# Designing a nanobody against a helical face of a YtzH-like protein

A methionine lies on one helical face of the YtzH-like protein from Caldibacillus debilis, its flexible, greasy side chain keeping company with a leucine, a tyrosine and a scattering of charges. That face is the site for our nanobody. All the structures and binding effects here come from computation, and none has been measured.

The target: MPLDHIHQMQLLKDLLEDHYSDAAGTVAEYEQIERTVKSLLADGSIDESFKAVLMDVYEYGQKGKNTNRPESHIQNHRERLAEWIGLLGQISE

The starting nanobody: QVQLQESGGGLVQAGGSLRLSCAASGSDIGEARTTWYRQAPGKQREWVATMLSDDFTIYASSVEGRFTLSRDNAKNTVYLQMNSLKPEDTAVYYCNLREGRKSYWGQGTQVTVSS

The two are predicted to dock like this:
């Protein structure tokens, strides 16, 4: 996997860890999640199973950016956030 | 009950074009993820392209620049415009619709590209 993908996956993991620790995310944080995921998905070398996870993370960011209940958004995704963080840690280490 | 109907497949000469349709009933395609897959005989199913609910589109590198996704919410239909078709594009094309954790498949439409 190219080194720039590893850094982008680590950035994504860090953003999700911040959300897992916090009560609510900001629009700017959700926008950064979306931008990072778009960059990763544009690379054709990423495995299909990781693309599916990245698509889920993208939708998390999109819905979080547009929610009128930002604290509920994170709470409703805590198990999924933990799963995504674990998967990204396996790849980015 | 959610149902998907693919259409638009057929036989076309290399370099030609086809437009596939995936028409949904029982769901709102504008709030779902729609993915096209294809499967040639004797090969594993291959991801082709995905449209996310906010119209963000992603393509496999083998089709990028030649295939284009679009959506018509009034007709509850996603289209795959396939241009500059090659013999290696020959496959059964399947539409997959995902709403949250639920996934639905169509029956597939055959695309055959002759040299």
């Amino acid at each position: 996997m190219p080194l720039d993908h590893i850094h982008q996956m680590q950035l994504l993991k860090d953003l999700l860890e911040d959300h897992y620790s916090d009560a609510a995310g900001t629009v700017a944080e959700y926008e950064q999640i979306e931008r990072t995921v778009k960059s990763l998905l544009a690379d054709g070398s990423i495995d299909e199973s990781f693309k599916a996870v990245l698509m889920d993370v993208y939708e998390y960011g999109q819905k979080g950016k547009n929610t009128n209940r930002p604290e509920s958004h994170i709470q409703n995704h805590r198990e999924r956030l933990a799963e995504w963080i674990g998967l990204l840690g396996q790849i980015s280490e | 009950q959610v149902q998907l109907q693919e259409s638009g497949g057929g036989l076309v000469q290399a370099g030609g074009s086809l437009r596939l349709s995936c028409a949904a009933s029982g769901s709102d395609i504008g709030e779902a993820r729609t993915t096209w897959y294809r499967q040639a005989p004797g090969k594993q199913r291959e991801w082709v392209a995905t449209m996310l609910s906010d119209d963000f589109t992603i393509y496999a590198s083998s089709v990028e620049g030649r295939f284009t996704l679009s959506r018509d919410n009034a007709k509850n239909t996603v289209y795959l415009q396939m241009n500059s078709l090659k013999p290696e594009d020959t496959a059964v094309y399947y539409c997959n619709l995902r709403e949250g954790r639920k996934s639905y498949w169509g029956q597939g439409t055959q695309v055959t590209v002759s040299s």

Residues are numbered sequentially along each chain, not by an antibody scheme. At the start, binder residues R33, W47, T50, L52 and I58 surround that methionine, the target's M55. Each design is built on, and compared with, the best so far: the incumbent.

## R101->Y

What does tyrosine do in place of this CDR3 arginine? It is predicted to boost binding. The arginine sat near the target's R80, positive against positive. Tyrosine instead packs on R80 and hydrogen bonds to the target's H77, so relief from repulsion and the new contacts may both help. This design becomes the incumbent.

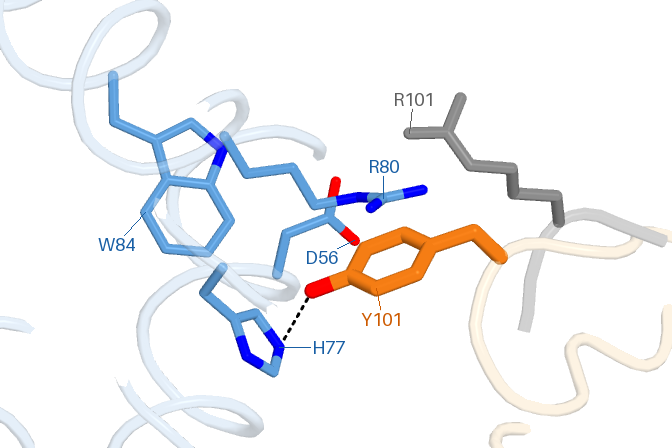
R101->Y near target D56, H77, R80 and W84, with the old side chain gray, the new one orange and target residues blue. Here and below, any dashes link polar atoms that lie close in one sampled model; the discussion ignores those that don't recur across predictions.

## D54->E

Does a longer acid in CDR2 matter? Predicted binding is essentially unchanged, and the incumbent stays. Aspartate packed against and hydrogen bonded to the target's Y58 and Q62, while glutamate finds no lasting partner. Those contacts appear to be dispensable.

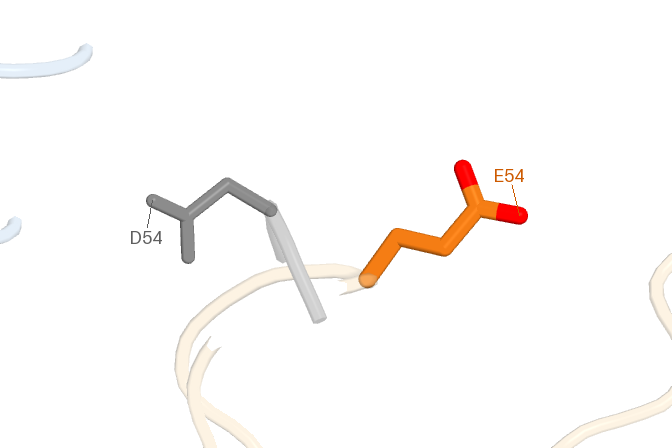
D54->E, with the old binder laid onto the new pose and no target residue close enough to draw.

## R98->D

What about reversing a charge in CDR3? The mutation is predicted to diminish binding. The arginine's salt bridge to the target's D56 disappears, and binder Y101 stops packing on the target's R80. An aspartate is probably unwelcome so near the target's own acids.

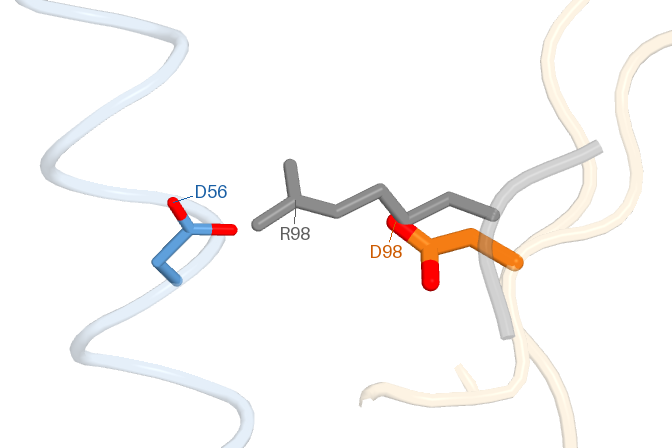
R98->D beside target D56.

## R98->S

And a small, neutral residue there? Predicted binding holds level, so R98 stays. Serine also gives up the salt bridge and only grazes the target's E59, but binder G100 and Y101 pick up contacts with that glutamate. The bridge looks replaceable, which suggests that aspartate's trouble was its charge.

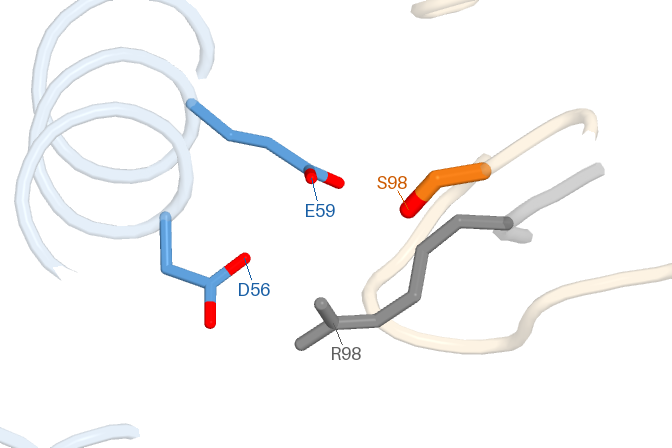
R98->S beside target D56 and E59.

## I58->V and Y101->M

How do valine in CDR2 and methionine in CDR3 fare together? The pair leaves predicted binding about the same and is not kept. Valine packs on the target's L41 and M55, as isoleucine did. Methionine loses tyrosine's hold on the target's H77 and R80, while the backbone of binder S61 gains a hydrogen bond to the target's E48. Perhaps much of tyrosine's benefit was removing the arginine, though paired mutations can mask each other.

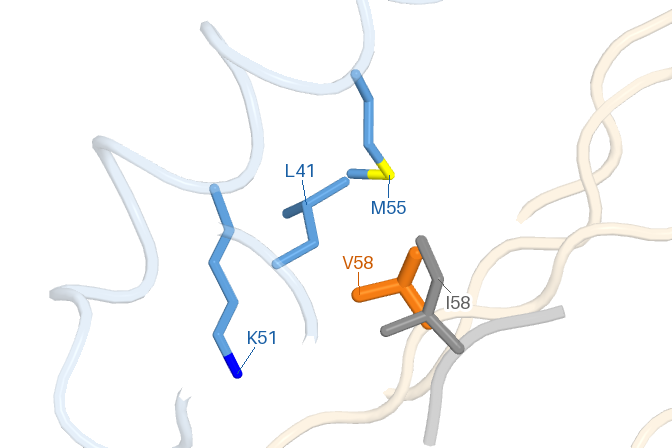
I58->V among target L41, K51 and M55.

## T50->V

Can valine stand in for this CDR2 threonine? It is predicted to diminish binding. The two are similar in shape, and both pack on the target's M55. Nearby, however, binder L52 loses touch with M55 and binder W47 with the target's E48. Trading a hydroxyl for a methyl may unsettle the neighbors.

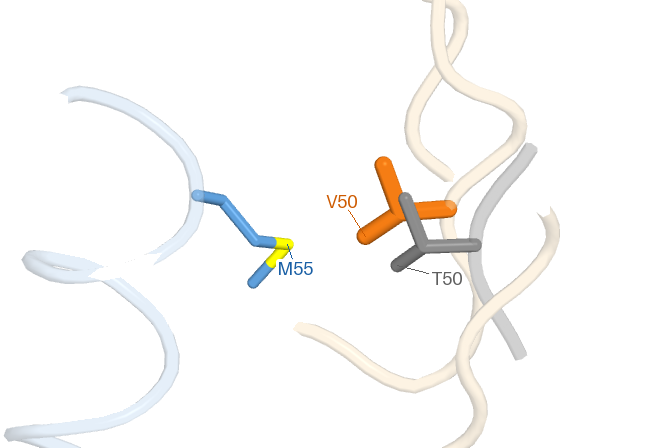
T50->V beside target M55.

## L52->I and D54->Q

What happens with isoleucine and glutamine in CDR2? Together they are predicted to diminish binding. Isoleucine keeps leucine's contacts with the target's M55 and Y58, while glutamine drops aspartate's with Y58 and Q62. Glutamate lost those without penalty, so isoleucine's different branching is a suspect, but neither mutation is tested alone.

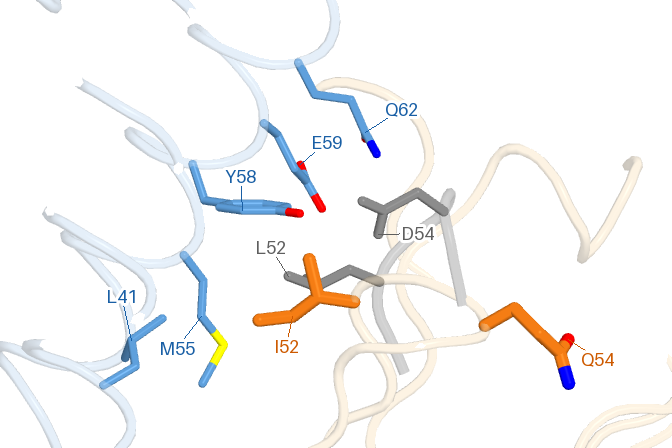
L52->I and D54->Q near target L41, M55, Y58, E59 and Q62.

## L52->D

Can position 52 take an acid? This mutation is predicted to diminish binding sharply, and the nanobody no longer has a reliable modelled placement. Leucine lay against the target's M55 and Y58. Burying a charge there would mean stripping away its water with little in return, a likely cause.

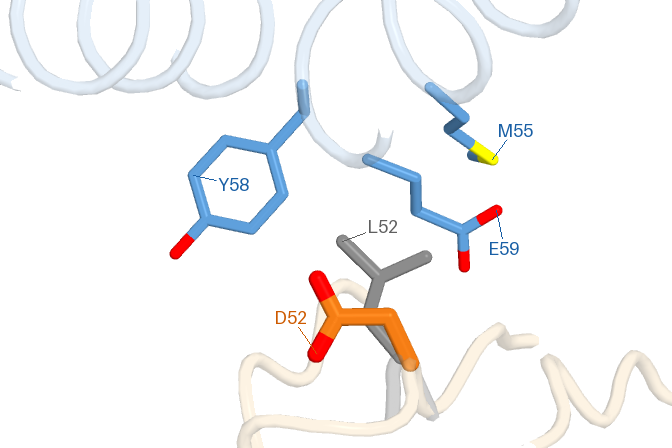
L52->D laid onto the earlier design's pose, beside target M55, Y58 and E59.

## I58->W

What does a bulky ring do at binder position 58? Tryptophan is predicted to diminish binding. It keeps isoleucine's contacts with the target's L41 and M55 and adds K51, but the binder's framework residue W47 loses both K51 and M55. The newcomer seems to crowd out its neighbor.

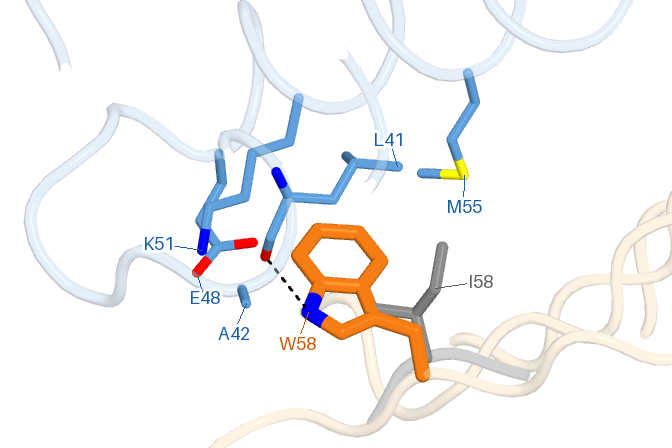
I58->W among target L41, A42, E48, K51 and M55.

## D54->S and F56->L

How about two smaller side chains in CDR2? The combination is predicted to diminish binding. Serine lets go of the target's Y58 and Q62. Phenylalanine lay on the target's K38 and L41, whereas leucine touches K38 and Y58. Losing the ring may be the cost, although the two effects can't be separated.

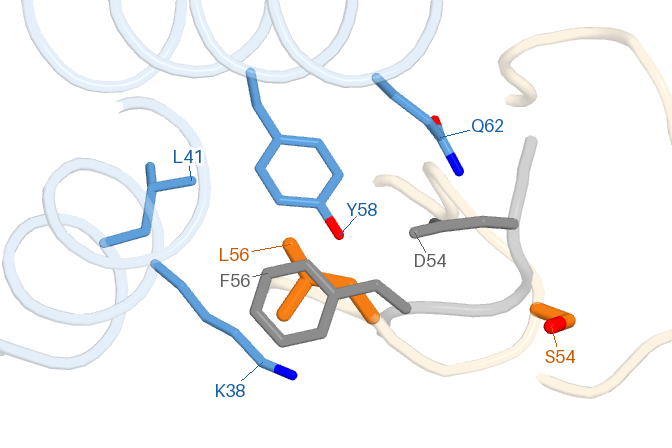
D54->S and F56->L near target K38, L41, Y58 and Q62.

## L52->F

What does an aromatic ring do at position 52? It is predicted to boost binding greatly, giving a new incumbent. Phenylalanine retains leucine's packing on the target's M55 and Y58 and extends to E59. Aromatic rings pair well with methionine sulfur and with other rings, and this one plausibly fills the space more completely.

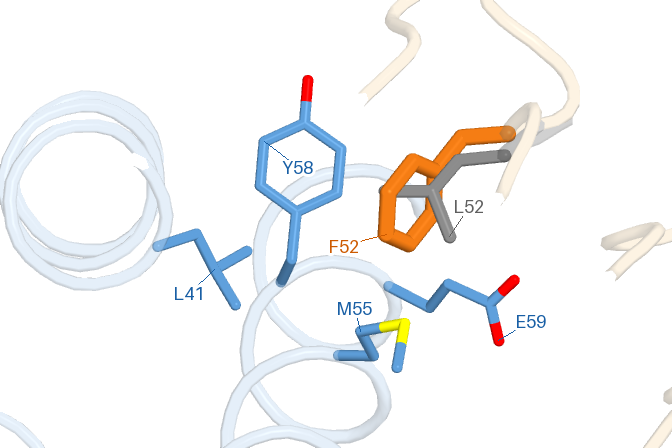
L52->F among target L41, M55, Y58 and E59.

## R33->H and F56->W

What comes of histidine in CDR1 with tryptophan in CDR2? The pair is predicted to boost binding, and both mutations are carried forward. Histidine still packs on the target's M55 and E59, but gives up arginine's salt bridges to D56 and E59 and its hydrogen bond to the M55 backbone. Tryptophan covers the target's K38, L41 and Y58, where phenylalanine in the incumbent reached K38 and Y58. Binder S53 also switches its hydrogen bonding from the target's Q62 to E59. Broader packing may outweigh the lost bridges, but the credit belongs to the pair.

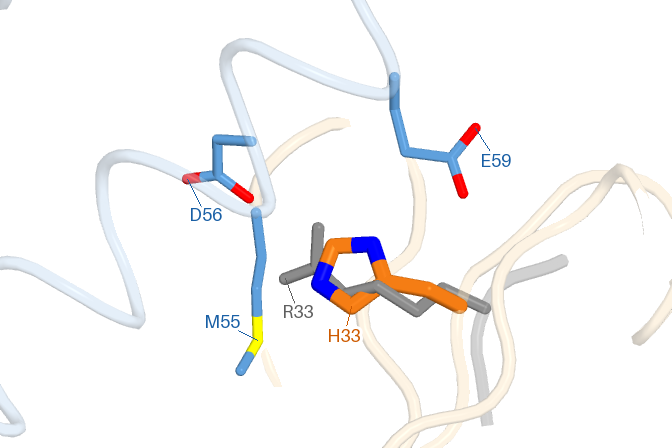
R33->H beside target M55, D56 and E59.

## F52->Y and Y101->L

What if CDR2 gains a hydroxyl while CDR3 loses a ring? Together, the mutations are predicted to diminish binding severely, leaving no trustworthy pose. Binder F52 had rested on the target's M55 and Y58, and binder Y101 on D56, H77, R80 and W84. A buried hydroxyl, the loss of that broad packing, or both could be responsible.

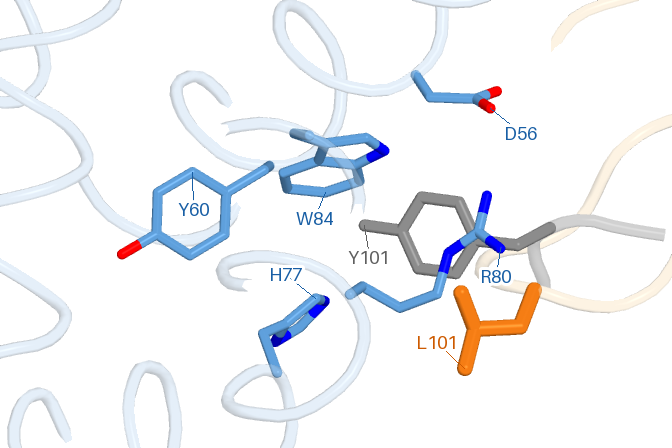
Y101->L near target D56, Y60, H77, R80 and W84.

## S53->R

Does a long, positive side chain suit this CDR2 position? It is predicted to diminish binding. Serine hydrogen bonded to the target's E59 through both side chain and backbone. Arginine loses those bonds and lands near the target's K63, which also loses its hydrogen bond to the backbone of binder E31. Repulsion from the lysine probably compounds the loss.

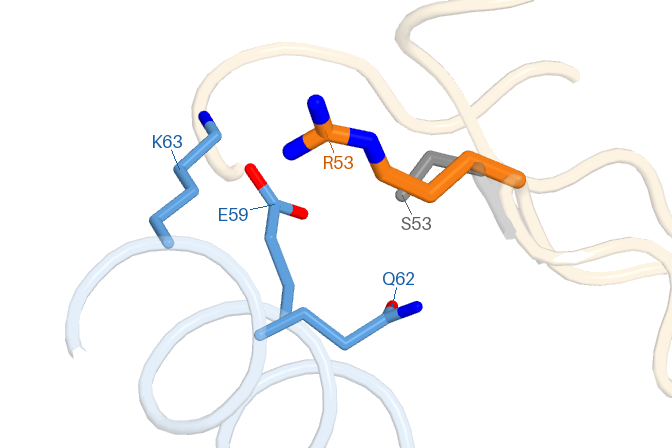
S53->R near target E59, Q62 and K63.

## W56->L

How does leucine compare with tryptophan at binder position 56? The swap is predicted to diminish binding. Leucine keeps the target's K38 and Y58 but misses L41, even as binder F52 picks up that contact. With nothing else mutated, this points to the value of a broad side chain here.

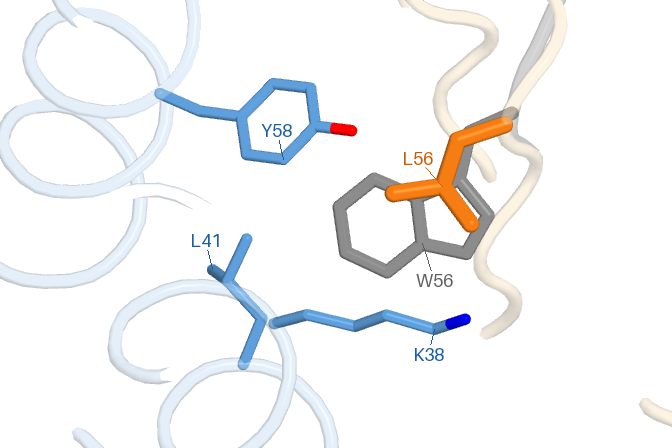
W56->L beside target K38, L41 and Y58.

## W56->T

And a small, polar residue in the same spot? Threonine is predicted to diminish binding by a large margin. It touches and hydrogen bonds to the target's K38, but abandons L41 and Y58, and the nanobody shifts its pose. The new bond is apparently a poor substitute for tryptophan's nonpolar surface.

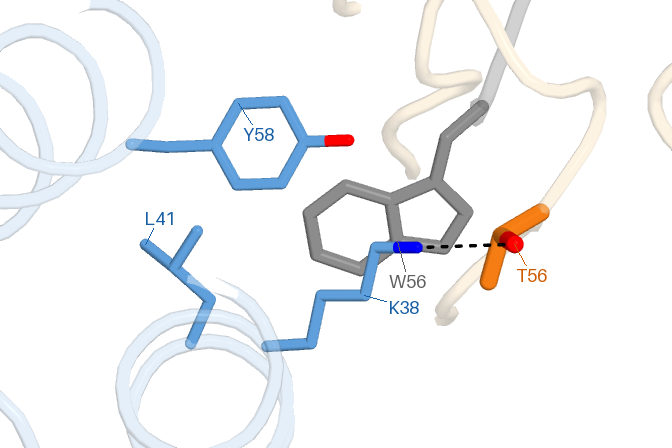
W56->T beside target K38, L41 and Y58.

## What this target wants

The best design carries R33->H, L52->F, F56->W and R101->Y. It is predicted to bind far better than the starting nanobody, with a confidently modelled interface.

Its sequence: QVQLQESGGGLVQAGGSLRLSCAASGSDIGEAHTTWYRQAPGKQREWVATMFSDDWTIYASSVEGRFTLSRDNAKNTVYLQMNSLKPEDTAVYYCNLREGYKSYWGQGTQVTVSS

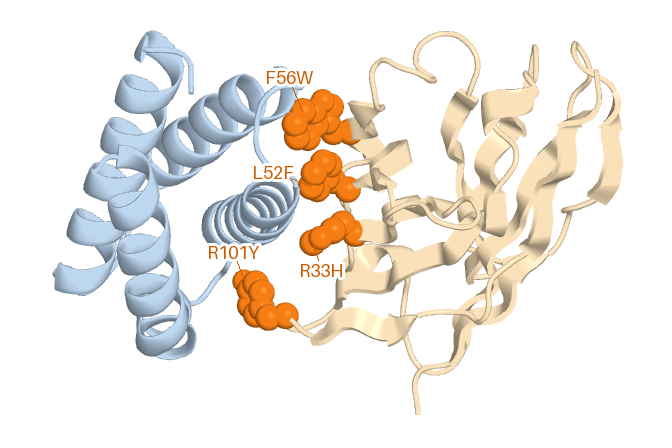
The final complex, with the target pale blue, the binder pale orange and side chains that differ from the start as orange spheres.

Above all, the predictions favor aromatic cover for the target's L41, M55 and Y58: phenylalanine at binder position 52 and tryptophan at 56. Around them, they favor keeping threonine at 50 and a modest aliphatic residue at 58, which leaves room for W47. Histidine at 33 works alongside the new tryptophan, though its own contribution is unknown.

At the edges, they favor serine at binder position 53 to hydrogen bond with the target's E59, and tyrosine at 101 to lie against the target's H77, R80 and W84. The polar contacts of binder D54 and R98 look more negotiable.

The predictions argue against an acid at binder position 52 or 98, arginine at 53 or 101 where it faces the target's positive charges, extra bulk at 58, and a smaller side chain at 56.